A nanobody against an isochorismatase-like protein from Ferroplasmaceae

An aspartate just ahead of a beta strand was the most distinctive residue of this site, a negative charge beside a largely hydrophobic surface. It belonged to an isochorismatase-like domain-containing protein from Ferroplasmaceae, the target of a 126-residue nanobody. All the structures and binding effects described here came from computation, and none was measured.

Target sequence: MEQNNVILIVDMINDFVTGKFGNKNALNAANRAADVLKYNKMPVVFARDFHIKNDPEFRVWGEHALMNTPASEIYEKLKKYPDFIINKRHYDAFHDTDLDSLLRFLNAKKLYLFGISTDICVMHTASGAFYRNYDVTVVSDLCASIDENNHEDALKKIKINYGYNSIDSEEFKGVIKNE

Starting nanobody: EVQLLESGGGLVQPGGSLRLSCAASGFTLDFFYMSWVRQAPGKGPEWVSGINFIDGSTYYADSVQGRFTISRDNSKNTLYLQMNSLRAEDTAVYYCARSAVEFLGSGGYTVTEKSRGQGTLVTVSS

In silico complex, binder last:
Amino acid sequence: MEQNNVILIVDMINDFVTGKFGNKNALNAANRAADVLKYNKMPVVFARDFHIKNDPEFRVWGEHALMNTPASEIYEKLKKYPDFIINKRHYDAFHDTDLDSLLRFLNAKKLYLFGISTDICVMHTASGAFYRNYDVTVVSDLCASIDENNHEDALKKIKINYGYNSIDSEEFKGVIKNE
Amino acid sequence: EVQLLESGGGLVQPGGSLRLSCAASGFTLDFFYMSWVRQAPGKGPEWVSGINFIDGSTYYADSVQGRFTISRDNSKNTLYLQMNSLRAEDTAVYYCARSAVEFLGSGGYTVTEKSRGQGTLVTVSS
Repeated sequence: MEQNNVILIVDMINDFVTGKFGNKNALNAANRAADVLKYNKMPVVFARDFHIKNDPEFRVWGEHALMNTPASEIYEKLKKYPDFIINKRHYDAFHDTDLDSLLRFLNAKKLYLFGISTDICVMHTASGAFYRNYDVTVVSDLCASIDENNHEDALKKIKINYGYNSIDSEEFKGVIKNE
Repeated sequence: EVQLLESGGGLVQPGGSLRLSCAASGFTLDFFYMSWVRQAPGKGPEWVSGINFIDGSTYYADSVQGRFTISRDNSKNTLYLQMNSLRAEDTAVYYCARSAVEFLGSGGYTVTEKSRGQGTLVTVSS
């Protein structure tokens, strides 16, 4: 039985790229991701915030990424790439979603993880993957945080606490080419 | 690149049978929700049949239920549509389609077409 490598994209949606929490780092990462994925043949799983009214997270961030609104739509340049879309209401894309069962079906062993924000949803999703025994490589310049220090700190913690190394998008293009 | 190549279409009399094939390349089809879609002249596309990627469960439009059978051969990376008891209204271009799946939570999901092949023409005529 062949092992599958899977791309897992977190929260590259309008509210985090161009909308309420949009920022230059997120926009650059999302545009770079769209360029990198042009020749991709690996399965693409996209996990996105898809909140209902009064979600507890709004106490911290205010209302954002409401389901079935433009705010929760996948960033336009990335809309064509997902094979599977996981709607989530928490930082960790595994929490209360079908993500784990989907990845088991795909026979996924290695996840190439990236998205927004490096220090929030990406880091919490890496933790979820660690507890479920997935191997993860983070694609570092396809991740973004509004604060570059938080971005770098998150990458360090992911490496130290979970043993998950990162590669940049140039190395990742090499992975895509060989798949 | 991802490619889907349909074959096996042709002219057949009412009551006859055809087997359509769809060769997939650039991806392993058994990991995806695969469908057959048809488009009759002057009409919009009509979903015909699908095969679930998880457990291999098969689904059919009411118009073809009991007459058509979707199947796959993973060793050949090929999807099939066996069409029996063909009727004039089955005349259409048949497309093999790879679908994207959106999980809605609580086990539900929706399926949308991501890509399709060039199609193969089936004409059912006296």

Residues were numbered sequentially along each chain, without an antibody numbering scheme. In the starting model, the binder's CDR3 loop lay along the target strand that followed the aspartate, D83. Binder V101 made backbone hydrogen bonds with target D83 and I85, and binder F103 continued the pairing at I85. Binder R98 and K114 formed salt bridges with D83, while binder E102 formed one with target R48.

From CDR1 and CDR2, binder F31, F32, F53 and I54 covered a neighboring surface that included target P43, F84, F105 and L106. Each mutant was made from the best design so far, called the reference, and compared with it. The starting nanobody was the first reference.

1. The first mutant combined E102Q and F103R in CDR3, and its computed binding was far weaker. In the reference, binder E102 had paired with target R48 and hydrogen-bonded to N87, while the ring of binder F103 lay among target F84, I86, D98 and L102. The mutant could not be placed reliably on the target, so its contacts were unknown. Neutralizing a salt bridge and putting a charge into a mostly nonpolar patch were both plausible costs. Neither replacement was kept.

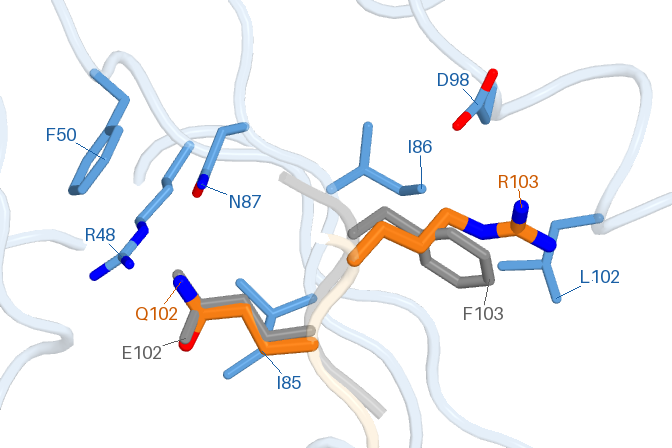
Binder replacements F103R and E102Q, with old side chains in gray, new ones in orange, and target residues including R48, I86, D98 and L102 in blue. The close-ups each come from a single predicted structure, whose polar contacts are dashed; the description keeps to bonds found in a majority of the models.

2. I54M in CDR2, together with V101H in CDR3, produced far weaker predicted binding. Binder I54 had rested against target F105, and binder V101 had touched target F84 from within the paired strand. No trustworthy arrangement of the mutant complex emerged. A larger, more polar histidine may have disturbed the strand pairing, although its effect could not be separated from that of the methionine. The reference stood.

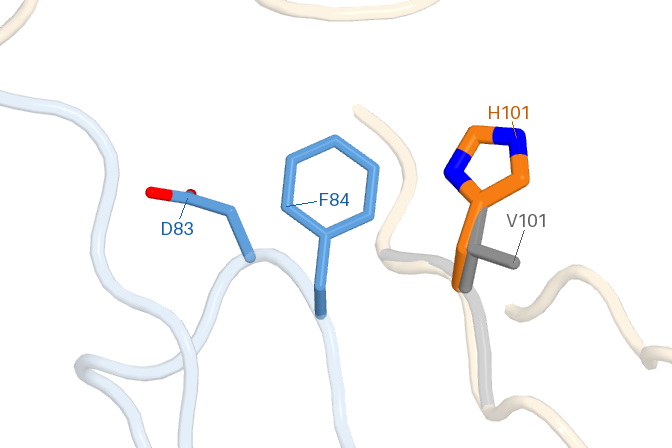
Binder replacement V101H beside target D83 and F84.

3. The binder with V101I and F103G was expected to bind far less avidly than the reference. Its position on the target was too uncertain to describe. Isoleucine added only a methylene group at position 101, whereas glycine removed the entire ring that had reached target F84, I86 and L102, and made a paired backbone more flexible. Glycine was thus the likelier cause on chemical grounds, but it was not tested alone. Both replacements were dropped.

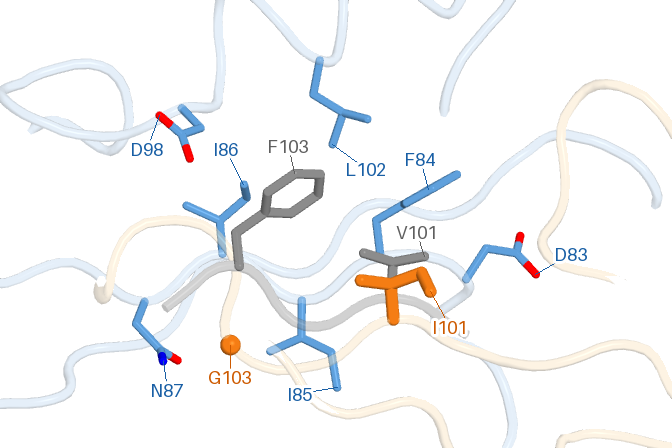
Binder replacements F103G and V101I with target D83 through N87, D98 and L102.

4. The next mutant carried A100F and L104F, and the predicted verdict was destabilizing for binding. Binder F100 kept the alanine's contact with target D83 and also reached I85. Binder F104 lay against target F50 and N87, where leucine had only grazed N87. New backbone hydrogen bonds appeared along the loop, to target N87 and D98, but binder F103 lost its contact with target F84. The bulky rings may have shifted the loop out of a better fit, a reminder that added contacts need not improve a design. The mutant was set aside.

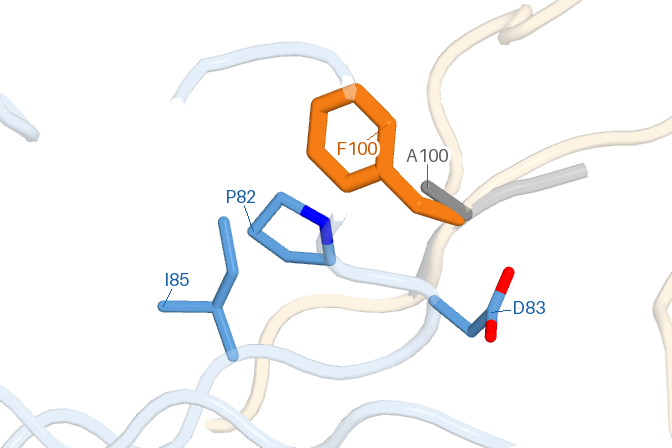
Binder replacement A100F near target P82, D83 and I85.

5. I54N with G107L did essentially nothing to modelled binding. Binder N54 only brushed target F105, against which isoleucine had packed, and binder position 107 made no lasting target contact as either glycine or leucine. Binder F32 also lost touch with target P43. Close hydrophobic packing from position 54 therefore appeared dispensable, and the reference was unchanged.

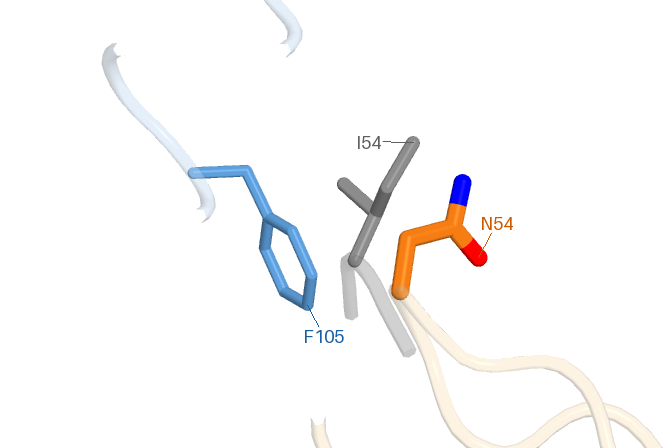
Binder replacement I54N beside target F105.

6. For F32Y in CDR1, computed binding was about the same. The tyrosine still lay against target D83 and F84, although the contact with P43 disappeared. An aromatic ring at this position seemed to tolerate an added hydroxyl, and the proline contact again looked minor. The replacement was not carried forward.

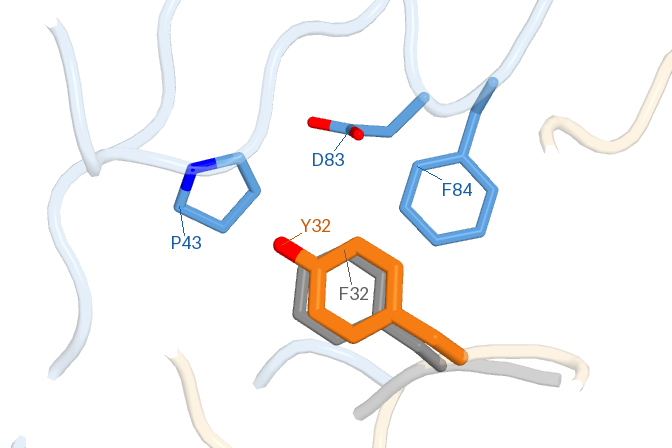
Binder replacement F32Y with target P43, D83 and F84.

7. I54L alone produced essentially unaltered predicted binding. Leucine met target F105 as isoleucine had, consistent with their equal size and similar hydrophobicity. The branching of this side chain apparently mattered little, and the starting nanobody remained the reference.

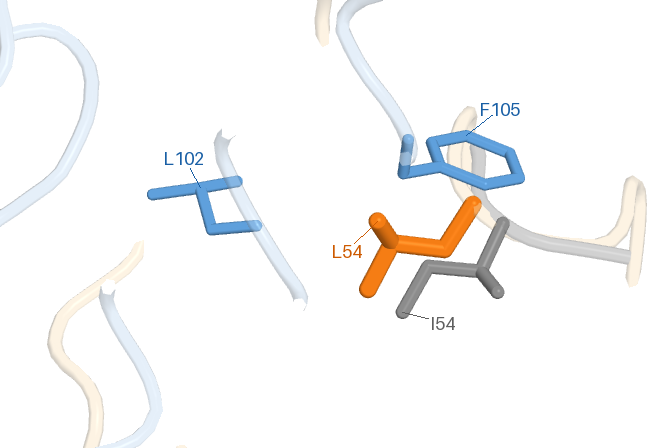
Binder replacement I54L near target L102 and F105.

8. With I54R and A100T, the binder was expected to bind more avidly than the reference. Binder R54 retained the contact with target F105, as arginine's long chain and flat guanidinium group can both lie against a ring. Binder A100 had touched only target D83, whereas T100 also reached I85 and hydrogen-bonded to the backbone of P82. Threonine offered a hydroxyl for the backbone and a methyl group for nonpolar packing, with little added bulk. This mutant alone could not apportion the gain, and both replacements entered the new reference.

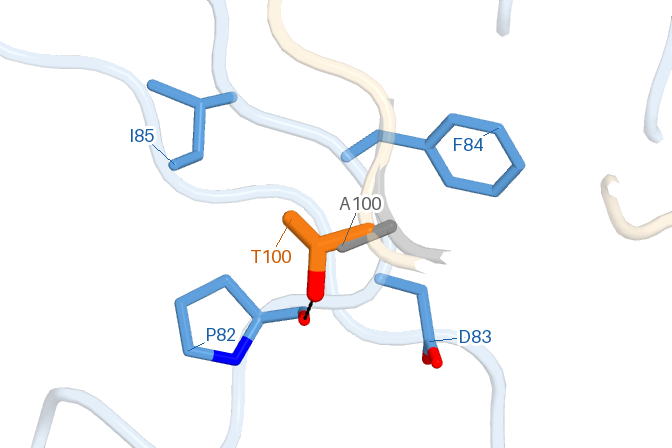
Binder replacement A100T with target P82, D83, F84 and I85.

9. T100V and F103Y came next, and the prediction judged the pair destabilizing for binding. Valine resembled threonine in shape but lacked its hydroxyl: it kept the contact with target I85 and lost both the P82 hydrogen bond and the D83 contact. Binder Y103 preserved the backbone bonds but no longer touched target F84. Either removing a useful hydroxyl or adding one in nonpolar surroundings could have explained the decline. Neither replacement was retained.

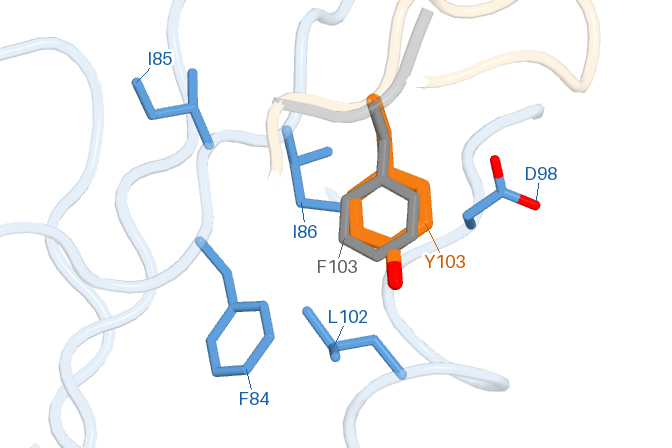
Binder replacement F103Y among target F84, I85, I86, D98 and L102.

10. R54Y with K114F reduced modelled binding relative to the reference. Binder Y54 still leaned on target F105. Binder K114 had formed a salt bridge with target D83, hydrogen-bonded to the backbone of Y81 and lain along Y81 through D83, whereas F114 made no persistent contact. Binder T100 also slipped away from D83. Loss of the lysine was the more evident explanation, though a contribution from position 54 remained possible. The reference was kept.

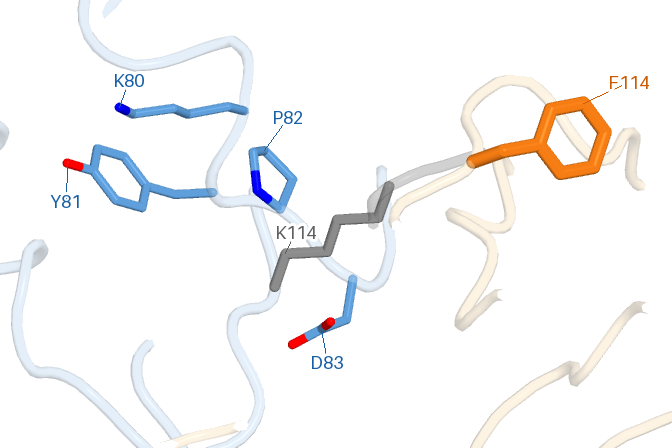
Binder replacement K114F near target K80, Y81, P82 and D83.

11. For F53Q in CDR2, the computation gave tighter binding. Glutamine touched target F84 and F105, as phenylalanine had, and the neighboring binder R54 gained a hydrogen bond to target S101. A slimmer, more flexible side chain may have let the arginine settle against the target helix. On that reading, the benefit arose next door to the replacement. F53Q joined the reference.

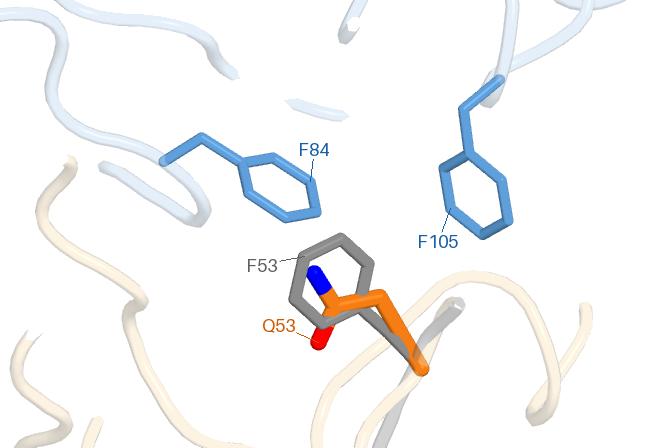
Binder replacement F53Q beside target F84 and F105.

12. K114Q alone produced far weaker predicted binding. Glutamine hydrogen-bonded to target D83 and to the backbone of Y81 and P82, but the lysine's salt bridge and its packing along that loop were gone. Neutral hydrogen bonds apparently could not substitute for a long, positively charged side chain beside D83, an inference that also fitted the mutant containing K114F. The lysine stayed.

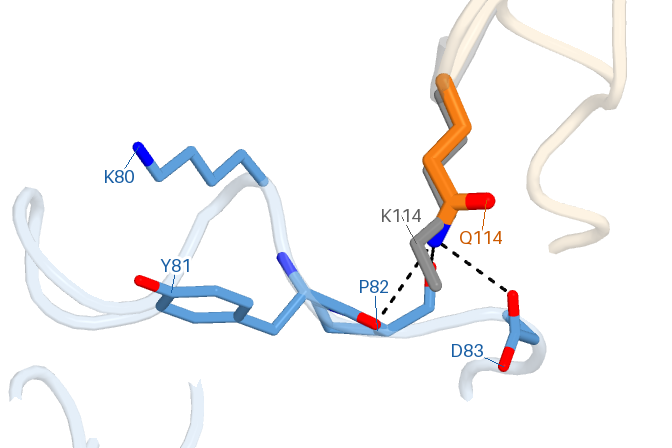
Binder replacement K114Q with target K80, Y81, P82 and D83.

13. The binder with D30S in CDR1 was expected to hold the target more tightly than the reference did. Both aspartate and serine only skimmed target F105, so the contacts did not explain the gain. Removing a negative charge at the rim of the interface might have eased repulsion or the cost of shedding water, but this was conjecture. D30S was carried forward.

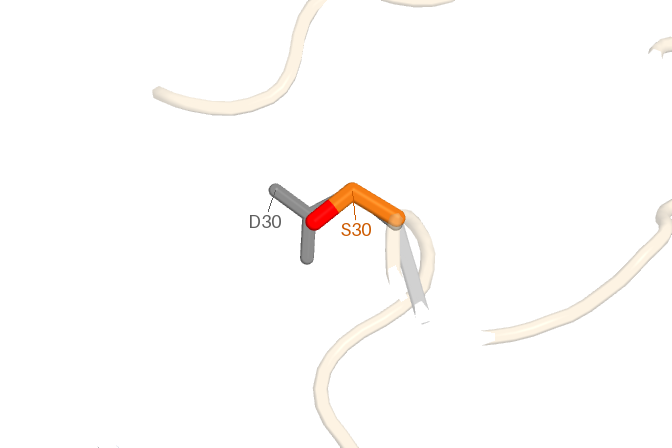
Binder replacement D30S, with no target residue close enough to be drawn.

14. F32M was paired with V101L, and the computed verdict was strongly destabilizing for binding. Binder M32 kept contact with target D83 and F84 but lost P43, while binder L101 retained the valine's backbone bonds and F84 contact. Elsewhere, hydrogen bonds disappeared between binder T28 and target E2 and between binder R54 and the backbone of target S101, and binder T100 no longer packed against target P82. Since P43 had been lost harmlessly before, a wider shift caused by the missing ring or the longer leucine seemed more likely. Both replacements were discarded.

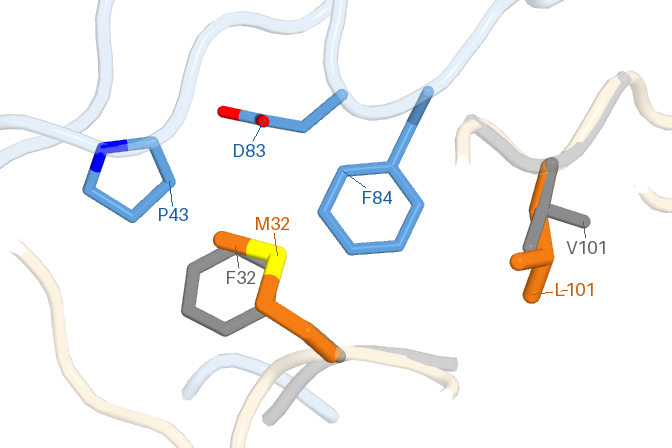
Binder replacements V101L and F32M with target P43, D83 and F84.

15. T100A, which restored the original alanine, reduced predicted binding. Alanine touched only target D83, giving up the hydrogen bond to the P82 backbone and the packing against P82 and I85. Binder R54 also lost its bond to the backbone of target S101, while binder Q53 regained a contact with target F84 that had lapsed in the reference. This reversal isolated position 100 and indicated that threonine contributed in its own right, so T100 was retained.

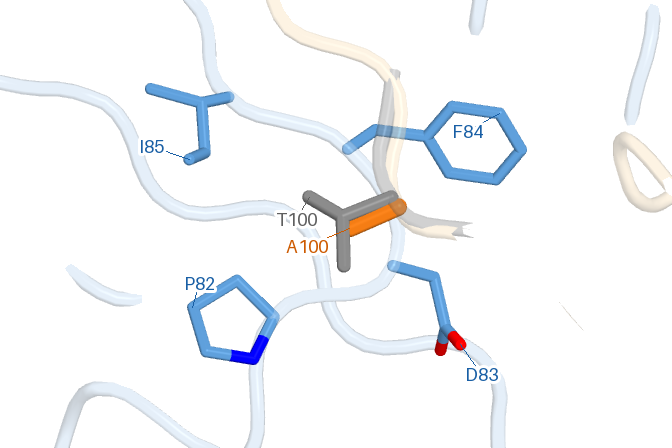
Binder replacement T100A beside target P82, D83, F84 and I85.

The best design overall was mutant 13, which carried D30S, F53Q, I54R and A100T. It was predicted to bind far better than the starting nanobody, and its interface was modelled with confidence.

Final nanobody: EVQLLESGGGLVQPGGSLRLSCAASGFTLSFFYMSWVRQAPGKGPEWVSGINQRDGSTYYADSVQGRFTISRDNSKNTLYLQMNSLRAEDTAVYYCARSTVEFLGSGGYTVTEKSRGQGTLVTVSS

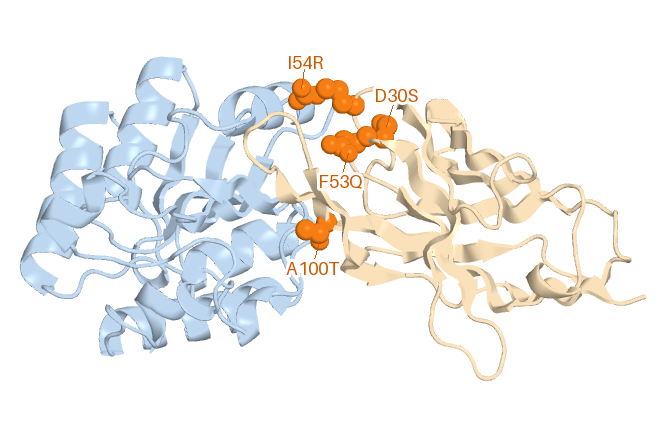
The whole final complex, with the target in pale blue, the binder in pale orange and the side chains that differ from the start as orange spheres.

The predictions favored a CDR3 paired with the target backbone from D83 to N87. Its preferred side chains were a small hydroxyl-bearing threonine at 100, a compact valine at 101, a glutamate at 102 facing target R48, and a phenylalanine at 103 against target F84, I86 and L102. The evidence for positions 101 to 103 came only from double replacements. Around target D83, the favored binder supplied positive charge through R98 and K114, with direct support for the lysine.

In the other binder loops, the predictions accepted either phenylalanine or tyrosine at 32 and preferred serine to aspartate at 30 and glutamine to phenylalanine at 53. Position 54 tolerated several side chains, with arginine able to reach target S101. The designs to avoid, by these predictions, were those that neutralized K114, removed the hydroxyl at 100, crowded the paired strand with larger side chains, or gave up the phenylalanine at 103.